# Nanobody substitutions against a bacterial acylphosphatase

Target, bacterial acylphosphatase: MEDNTKIKVIISGRVQGVFYRAHTKDEADRLDIKGYVKNLPNGCVEAVFQGQAKAVSQMTDWCRKGPGAARVDHVLAEKIKKLSEYKDFEIRY

Starting nanobody, the binder (numbered sequentially along the chain): QVQLQESGGGLVQAGGSLRLSCAASGGTSRLILMGWFRQAPGKEREFVAASFWRIDGTYYADSVRGRFTISRDNAKNTVYLEMNSLKPEDTAVYYCAANTPTFFFLSDPSEYNFWGQGTQVTVSS

Backbone model:
Amino acid sequence: MEDNTKIKVIISGRVQGVFYRAHTKDEADRLDIKGYVKNLPNGCVEAVFQGQAKAVSQMTDWCRKGPGAARVDHVLAEKIKKLSEYKDFEIRY
Amino acid sequence: QVQLQESGGGLVQAGGSLRLSCAASGGTSRLILMGWFRQAPGKEREFVAASFWRIDGTYYADSVRGRFTISRDNAKNTVYLEMNSLKPEDTAVYYCAANTPTFFFLSDPSEYNFWGQGTQVTVSS
């Protein structure tokens, strides 16, 4: 099943304190994406997206815009080869 | 236009160490990430390590994690790769690479805008 993938993204910009994580969870749930989203101490948002390749691509496209209050400067992505299985999408603190 | 110059390559015995440097010049204020790729003869260029330029964050290929350390000195516009416990399979030309786009896959060389000329690392057994 070549269309199942898992990626880690780091989103930089004005992305904390703007409901980025909450909107990310809403979008991930709509796309049936598993994983997590959390704030990092350096001001970035980190997320892992596990799902069908098309859905994960749509999720990363959404991340480039984010919610209206956010200013997304950069999205760095990396494919994850290690198989931790996520059962849902959660906001981590 | 950002220009990258590598140095520090050479010949070393297995188990040894080398330190590579990559000096950046021109327009460096817009850099997001700098890092290293390598290419062995007959193989595709593969990701080694990268560091965010202005904030904390480092990334490593699985094959080098725990053996290689990337660091930076922003005052000198320079990124370093400390290579320890070197193995013959680490033999390659090492390229410095840098990026400014708003979205990119870390391990995809086609998404990097700036490249150095490369420095040879040869690890003998």
């Amino acid at each position: 099943m070549e269309d199942n993938t898992k990626i880690k993204v780091i989103i930089s910009g004005r992305v904390q304190g703007v409901f980025y994580r909450a909107h990310t969870k809403d979008e991930a749930d709509r796309l049936d994406i598993k994983g997590y989203v959390k704030n990092l101490p350096n001001g970035c948002v980190e997320a892992v997206f596990q799902g069908q390749a098309k859905a994960v691509s749509q999720m990363t496209d959404w991340c480039r815009k984010g919610p209206g209050a956010a200013r997304v400067d950069h999205v760095l992505a990396e494919k994850i080869k290690k198989l931790s299985e996520y059962k849902d999408f959660e906001i981590r603190y | 236009q950002v220009q990258l110059q590598e140095s520090g390559g050479g010949l070393v015995q297995a188990g040894g160490s080398l330190r590579l440097s990559c000096a950046a010049s021109g327009g460096t204020s817009r850099l997001i990430l700098m890092g290293w790729f390598r290419q062995a003869p007959g193989k595709e260029r593969e990701f080694v390590a990268a560091s965010f330029w202005r904030i904390d964050g480092t990334y490593y290929a699985d094959s080098v994690r725990g053996r290689f350390t990337i660091s930076r000195d922003n005052a000198k516009n320079t990124v370093y790769l400390e290579m320890n416990s070197l193995k013959p399979e680490d033999t390659a030309v090492y390229y410095c690479a840098a990026n400014t786009p708003t979205f990119f896959f870390l391990s995809d060389p086609s998404e990097y805008n700036f490249w150095g000329q490369g420095t040879q690392v040869t690890v003998s057994s």

Every structure here, and every gain, loss or lack of change in binding, is a computational estimate rather than a measurement.

## Leu106→Trp

Leu106→Trp, in the binder's CDR3, is predicted to weaken binding relative to the starting design. Neither sequence settles into a reliable position on the target, so there are no trustworthy contacts to compare. Tryptophan replaces a flexible aliphatic side chain with a large, rigid ring system, but whether that bulk is the problem cannot be seen. The starting design remains the running best.

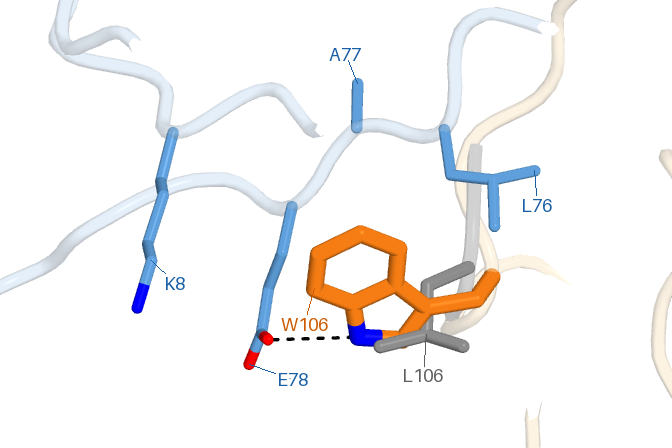
Leu106→Trp near the target's Lys8, Leu76, Ala77 and Glu78, with the old side chain in gray, the new one in orange and target residues in blue. These views use one predicted model apiece and draw its polar contacts as dashes; the text counts only contacts that most of the models share.

## Asn99→Ile

Asn99→Ile, near the beginning of CDR3, is predicted to be beneficial. The design with asparagine has no dependable binding mode, whereas this variant can be placed on the target. Ile99 itself makes no persistent contact with the target, so contacts do not explain the gain. One possibility is that a hydrophobic, β-branched residue at the base of the loop helps hold CDR3 in a useful shape. The substitution is carried forward in the new running best.

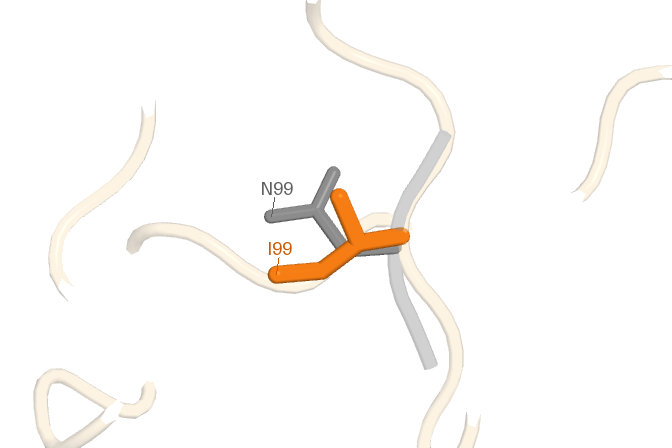
Asn99→Ile, with no target residue near enough to be drawn.

## Phe104→His

For Phe104→His in CDR3, the predicted effect is strongly negative. In the running best, Phe104 forms main-chain hydrogen bonds with the backbone of the target's Val75 and Ala77, and it rests against Leu76 between them. All of these lie on one β-strand of the target. With histidine, the model no longer places the binder reliably. Histidine has the same backbone groups, so the loss probably comes from its smaller, more polar ring, which is a poorer partner for leucine. Phe104 stays.

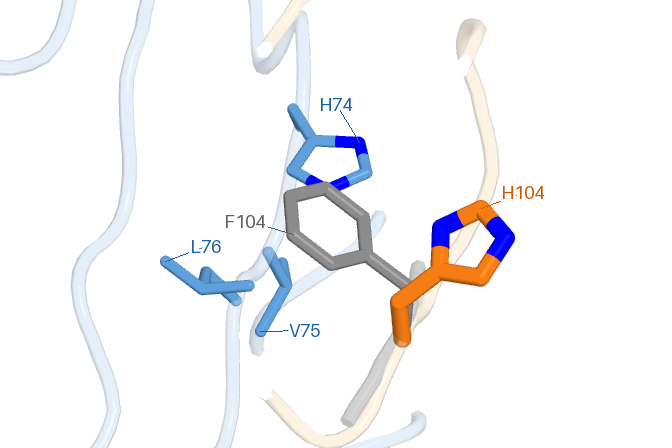
Phe104→His beside the target's His74, Val75 and Leu76.

## Tyr59→Val

Tyr59→Val, in CDR2, is predicted to weaken binding considerably. The binder's Tyr59 lies against the target's Leu76, the residue that Phe104 also covers, and the valine variant has no well-defined binding mode. Valine is hydrophobic but much shorter than tyrosine. It probably cannot reach far enough from CDR2 to help bury Leu76. The running best keeps its tyrosine.

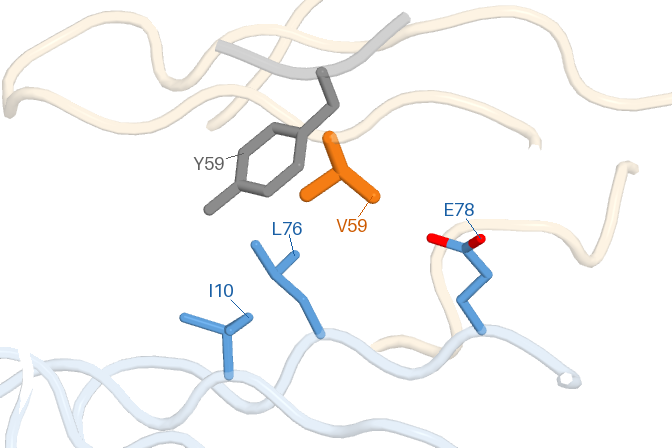
Tyr59→Val with the target's Ile10, Leu76 and Glu78.

## Phe105→Arg

Phe105→Arg in CDR3 is predicted to be highly deleterious. The binder's Phe105 sits against the target's Ala77, and with arginine in its place the position of the whole binder becomes uncertain. The methyl group of alanine suits a nonpolar ring and offers nothing to a charged guanidinium group. The target's Glu78 is nearby, but any attraction to it apparently fails to make up for the lost ring. The substitution is dropped.

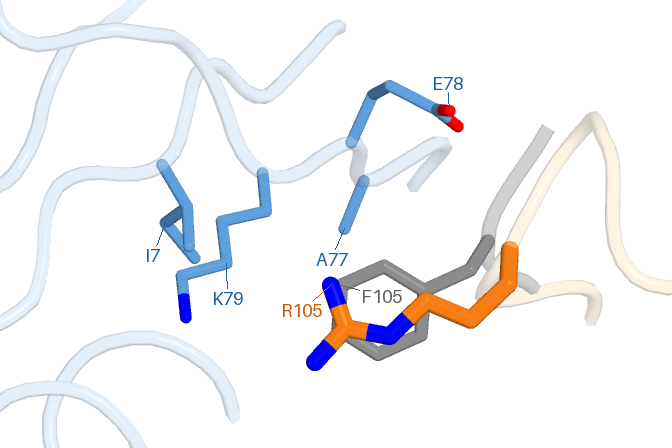
Phe105→Arg among the target's Ile7, Ala77, Glu78 and Lys79.

## Phe104→Thr

The predicted effect of Phe104→Thr is negative, though less so than that of histidine at the same CDR3 position. The running best's backbone bonds to the target's Val75 and Ala77, and its contact with Leu76, give way to an unresolved binding mode. Threonine is common in β-strands, which may soften the loss, but like histidine it offers Leu76 less nonpolar surface than phenylalanine does. Phe104 is retained.

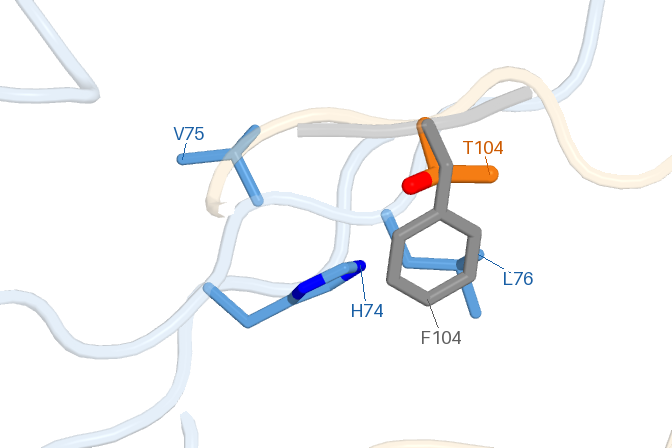
Phe104→Thr next to the target's His74, Val75 and Leu76.

## Ser107→Asp

A large loss of binding is predicted for Ser107→Asp in CDR3. The binder's Ser107 is hydrogen-bonded to the target's Glu78 in the running best, while the aspartate variant cannot be placed with confidence. A serine hydroxyl can donate a hydrogen bond to a carboxylate. Aspartate normally cannot, and it brings a negative charge close to another, so repulsion is a likely cause. Serine stays.

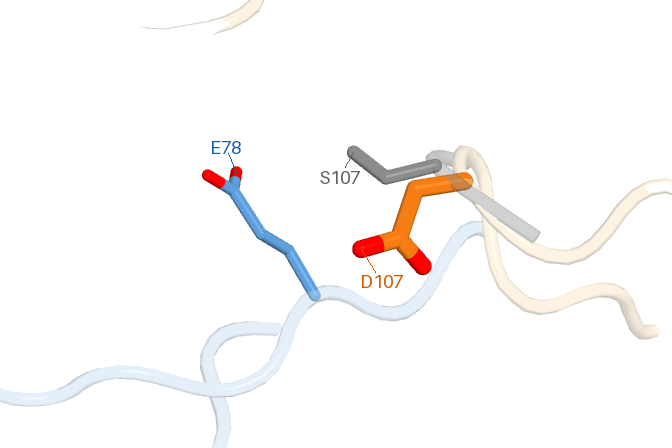
Ser107→Asp and the target's Glu78.

## Leu33→Tyr

Leu33→Tyr, in CDR1, is predicted to weaken binding sharply. The binder's Leu33 only grazes the target's Leu76, yet tyrosine leaves the complex without a reliable arrangement. So light a contact does not by itself account for the size of the loss. The larger ring may crowd the binder residues already gathered around Leu76, or disturb the way the loops fit together. The running best is unchanged.

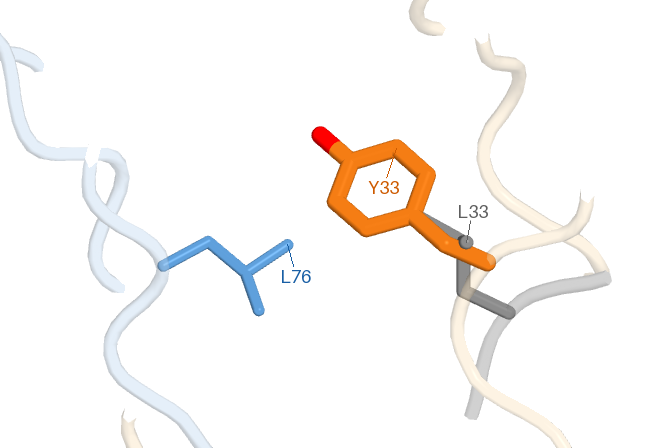
Leu33→Tyr near the target's Leu76.

## Leu106→Val

Leu106→Val in CDR3 is predicted to be deleterious. In the running best, Leu106 leans on the target's Leu76 and makes a backbone-to-backbone hydrogen bond with Ala77. No dependable interface emerges with valine, which is shorter and branches closer to the main chain. The larger tryptophan was also unfavorable here, although in the starting design. Together these results suggest that the position depends on leucine's length and shape as well as its hydrophobicity. Leu106 is kept.

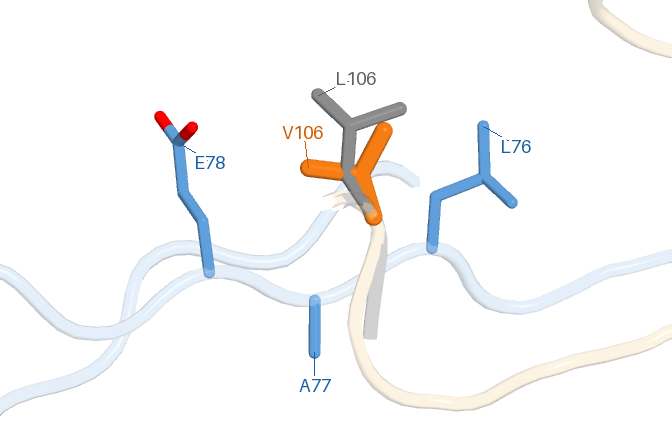
Leu106→Val alongside the target's Leu76, Ala77 and Glu78.

## Phe105→Trp

Phe105→Trp in CDR3 is predicted to strengthen binding. Where phenylalanine lies only against the target's Ala77, tryptophan keeps that contact and extends to Ile7, Glu78 and Lys79. The broader indole ring can cover both the hydrophobic isoleucine and the nonpolar portions of the charged residues, which probably explains the gain. It also fits the earlier result with arginine, since this patch seems to favor a flat, uncharged surface. Trp105 joins Ile99 in the running best.

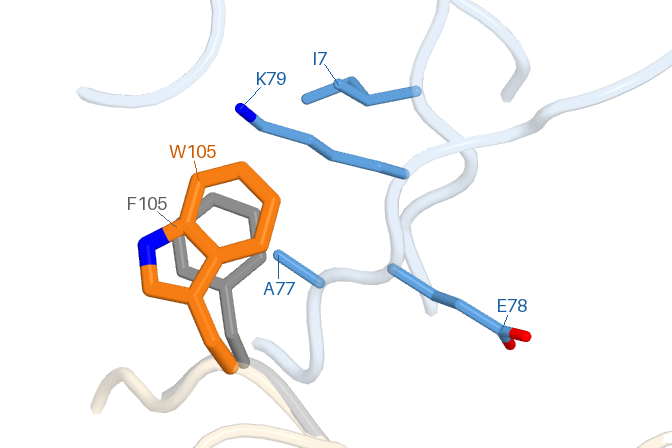
Phe105→Trp with the target's Ile7, Ala77, Glu78 and Lys79.

## Trp105→Asp

Trp105→Asp has a strongly negative predicted effect. The tryptophan in CDR3 spans the target's Ile7, Ala77, Glu78 and Lys79, and without it the model finds no convincing complex. Aspartate is too small to cover this patch, and its charge is costly to bury. It could in principle pair with Lys79, but it could also be repelled by Glu78. With both charge signs now unfavorable here, nonpolar coverage looks like the main requirement. Trp105 remains.

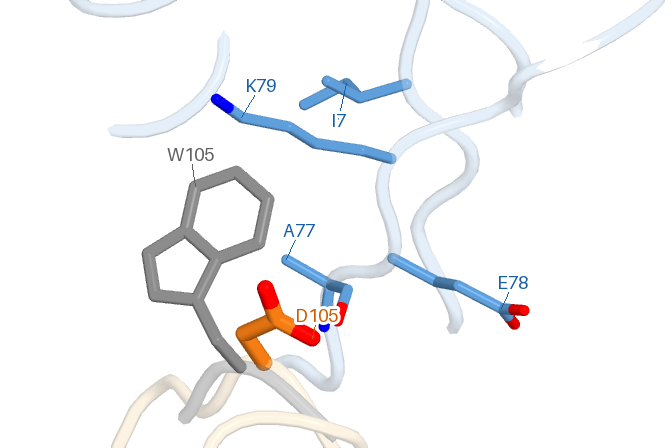
Trp105→Asp, with the variant laid onto the earlier design's pose, near the target's Ile7, Ala77, Glu78 and Lys79.

## Phe104→Val

Phe104→Val in CDR3 is predicted to weaken binding greatly. Phenylalanine again bonds through its backbone to the target's Val75 and Ala77 and covers Leu76, whereas the valine variant has no settled position. Valine is both nonpolar and well suited to strands, so those properties alone appear insufficient. What histidine, threonine and valine all lack is a large hydrophobic ring, which may be needed to keep this stretch of backbone seated. The contacts do not show why threonine costs less than valine, and the two were compared with different running bests. Phe104 stays.

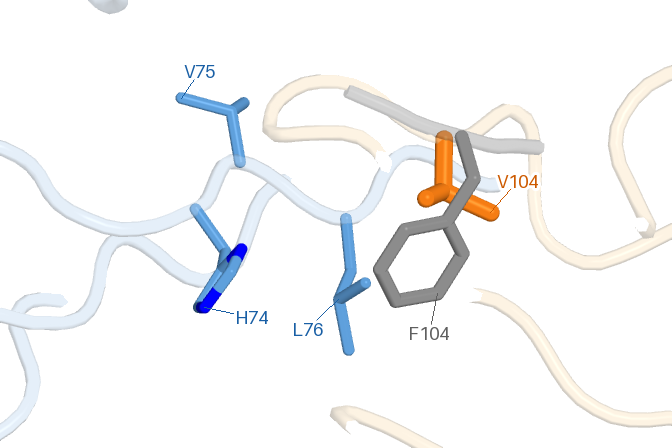
Phe104→Val beside the target's His74, Val75 and Leu76.

## Phe103→Leu

For Phe103→Leu in CDR3, the prediction is a steep drop in binding. The binder's Phe103 fits between Thr60 and Arg64 on a target helix and Val75 and Ala77 on the strand. With leucine, the binding mode becomes uncertain. Leucine preserves hydrophobicity, but it is smaller and lacks a flat aromatic face. It probably fills this space less well and cannot lie along an arginine as a ring can. The substitution is not carried forward.

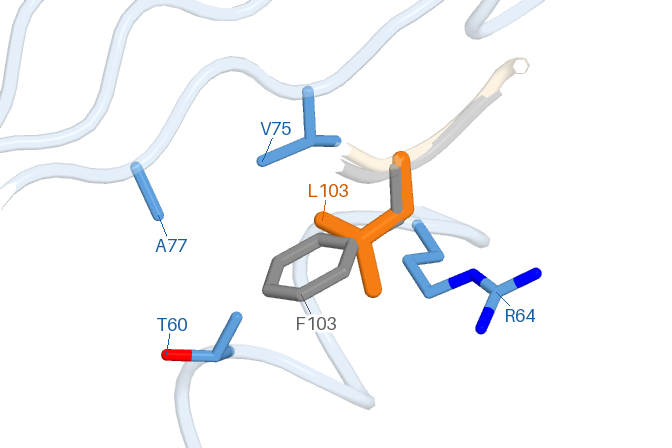
Phe103→Leu among the target's Thr60, Arg64, Val75 and Ala77.

## Phe103→Asp

Phe103→Asp is predicted to be severely deleterious. The ring's contacts with the target's Thr60, Arg64, Val75 and Ala77 are replaced by no reliable interface. A salt bridge to Arg64 is chemically conceivable, but the model gives no support for one. More likely, the short carboxylate leaves the space unfilled and sits poorly against valine and alanine. The running best keeps Phe103.

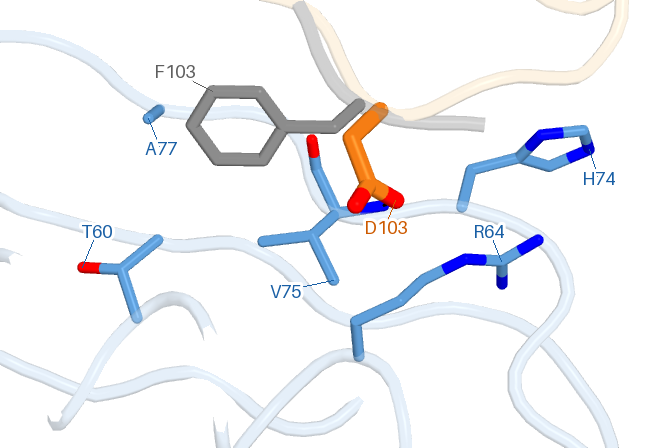
Phe103→Asp with the target's Thr60, Arg64, His74, Val75 and Ala77.

## Phe103→Tyr

Phe103→Tyr is predicted to cause a large loss of binding. Tyrosine retains the ring that lies against the target's Thr60, Arg64, Val75 and Ala77 and adds only a hydroxyl, yet the variant cannot be positioned dependably. The hydroxyl may clash at the far end of the site, or be buried without a hydrogen-bond partner. Taken with leucine and aspartate, this suggests a close fit to phenylalanine in size, shape and polarity. Phe103 is retained.

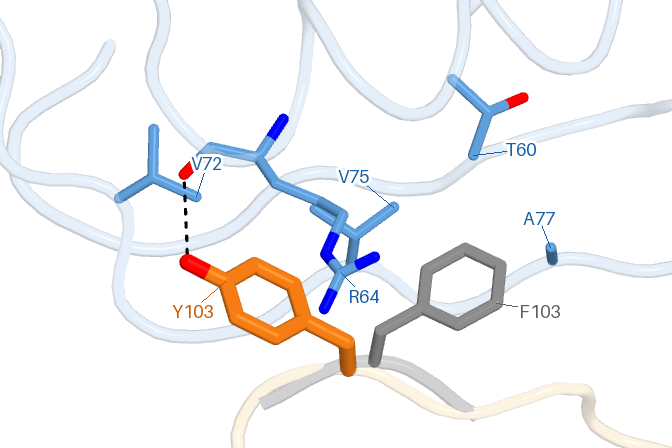
Phe103→Tyr near the target's Thr60, Arg64, Val72, Val75 and Ala77.

## Pro101→Lys

Pro101→Lys in CDR3 is predicted to strengthen binding substantially. The binder's Pro101 only brushes the target's His74, and Lys101 makes no lasting contact with the target, so direct contacts do not explain the improvement. Proline restricts the backbone and lacks an amide hydrogen. Removing it may let the following residues line up more comfortably with the target strand. The added positive charge could also contribute, and this variant cannot separate the two effects. Lys101 is carried forward.

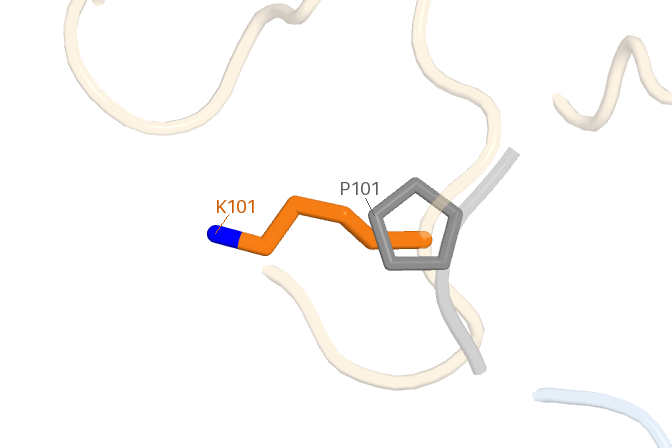
Pro101→Lys, with no target residue close enough to appear.

## The resulting design

The best design overall carries Asn99→Ile/Pro101→Lys/Phe105→Trp. It is predicted to bind far more strongly than the starting nanobody, and its interface is modelled with confidence.

Final sequence: QVQLQESGGGLVQAGGSLRLSCAASGGTSRLILMGWFRQAPGKEREFVAASFWRIDGTYYADSVRGRFTISRDNAKNTVYLEMNSLKPEDTAVYYCAAITKTFFWLSDPSEYNFWGQGTQVTVSS

In CDR3, the binder's Thr102, Phe104 and Leu106 make backbone hydrogen bonds with the target's Val75 and Ala77, in the manner of an added β-strand. Their side chains follow the same strand, with Thr102 against the target's His74, Phe104 against Leu76, and Leu106 against Leu76 and Glu78. Between them, the binder's Phe103 reaches toward the helix, and Trp105 covers the patch around the target's Ile7.

The other loops add to this core. Ile32 in CDR1 contacts the target's His74. In CDR2, Phe52 lies against the target's Ile10, His74 and Leu76, Tyr59 also meets Leu76, and Asp56 makes a backbone hydrogen bond to the target's Asn42.

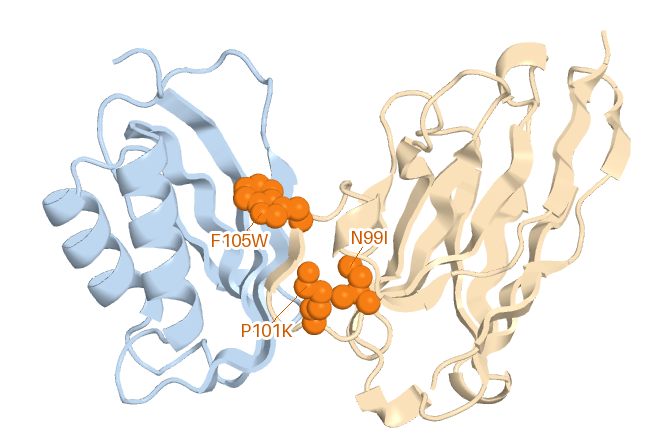
The final complex, with the target in pale blue, the binder in pale orange and the side chains that differ from the start as orange spheres.

## What this target wants from a binder

The predictions favor a CDR3 that pairs its backbone with the target strand running from His74 to Lys79 and covers both sides of it with closely fitting nonpolar side chains. On the binder, position 103 favors phenylalanine between helix and strand, and position 105 favors the broad ring of tryptophan. The target's Leu76 is best enclosed by a large hydrophobic ring at 104, leucine at 106 and the long aromatic side chain of Tyr59. Ile99 and Lys101 are favored without steady target contacts, possibly through their influence on the loop's shape.

The predictions disfavor charges at binder positions 103 and 105, smaller side chains at 59, 103, 104 and 106, and aspartate at 107 near the target's Glu78. Extra bulk helps at 105, but tyrosine at 33 or 103 and tryptophan at 106 are all predicted to weaken binding.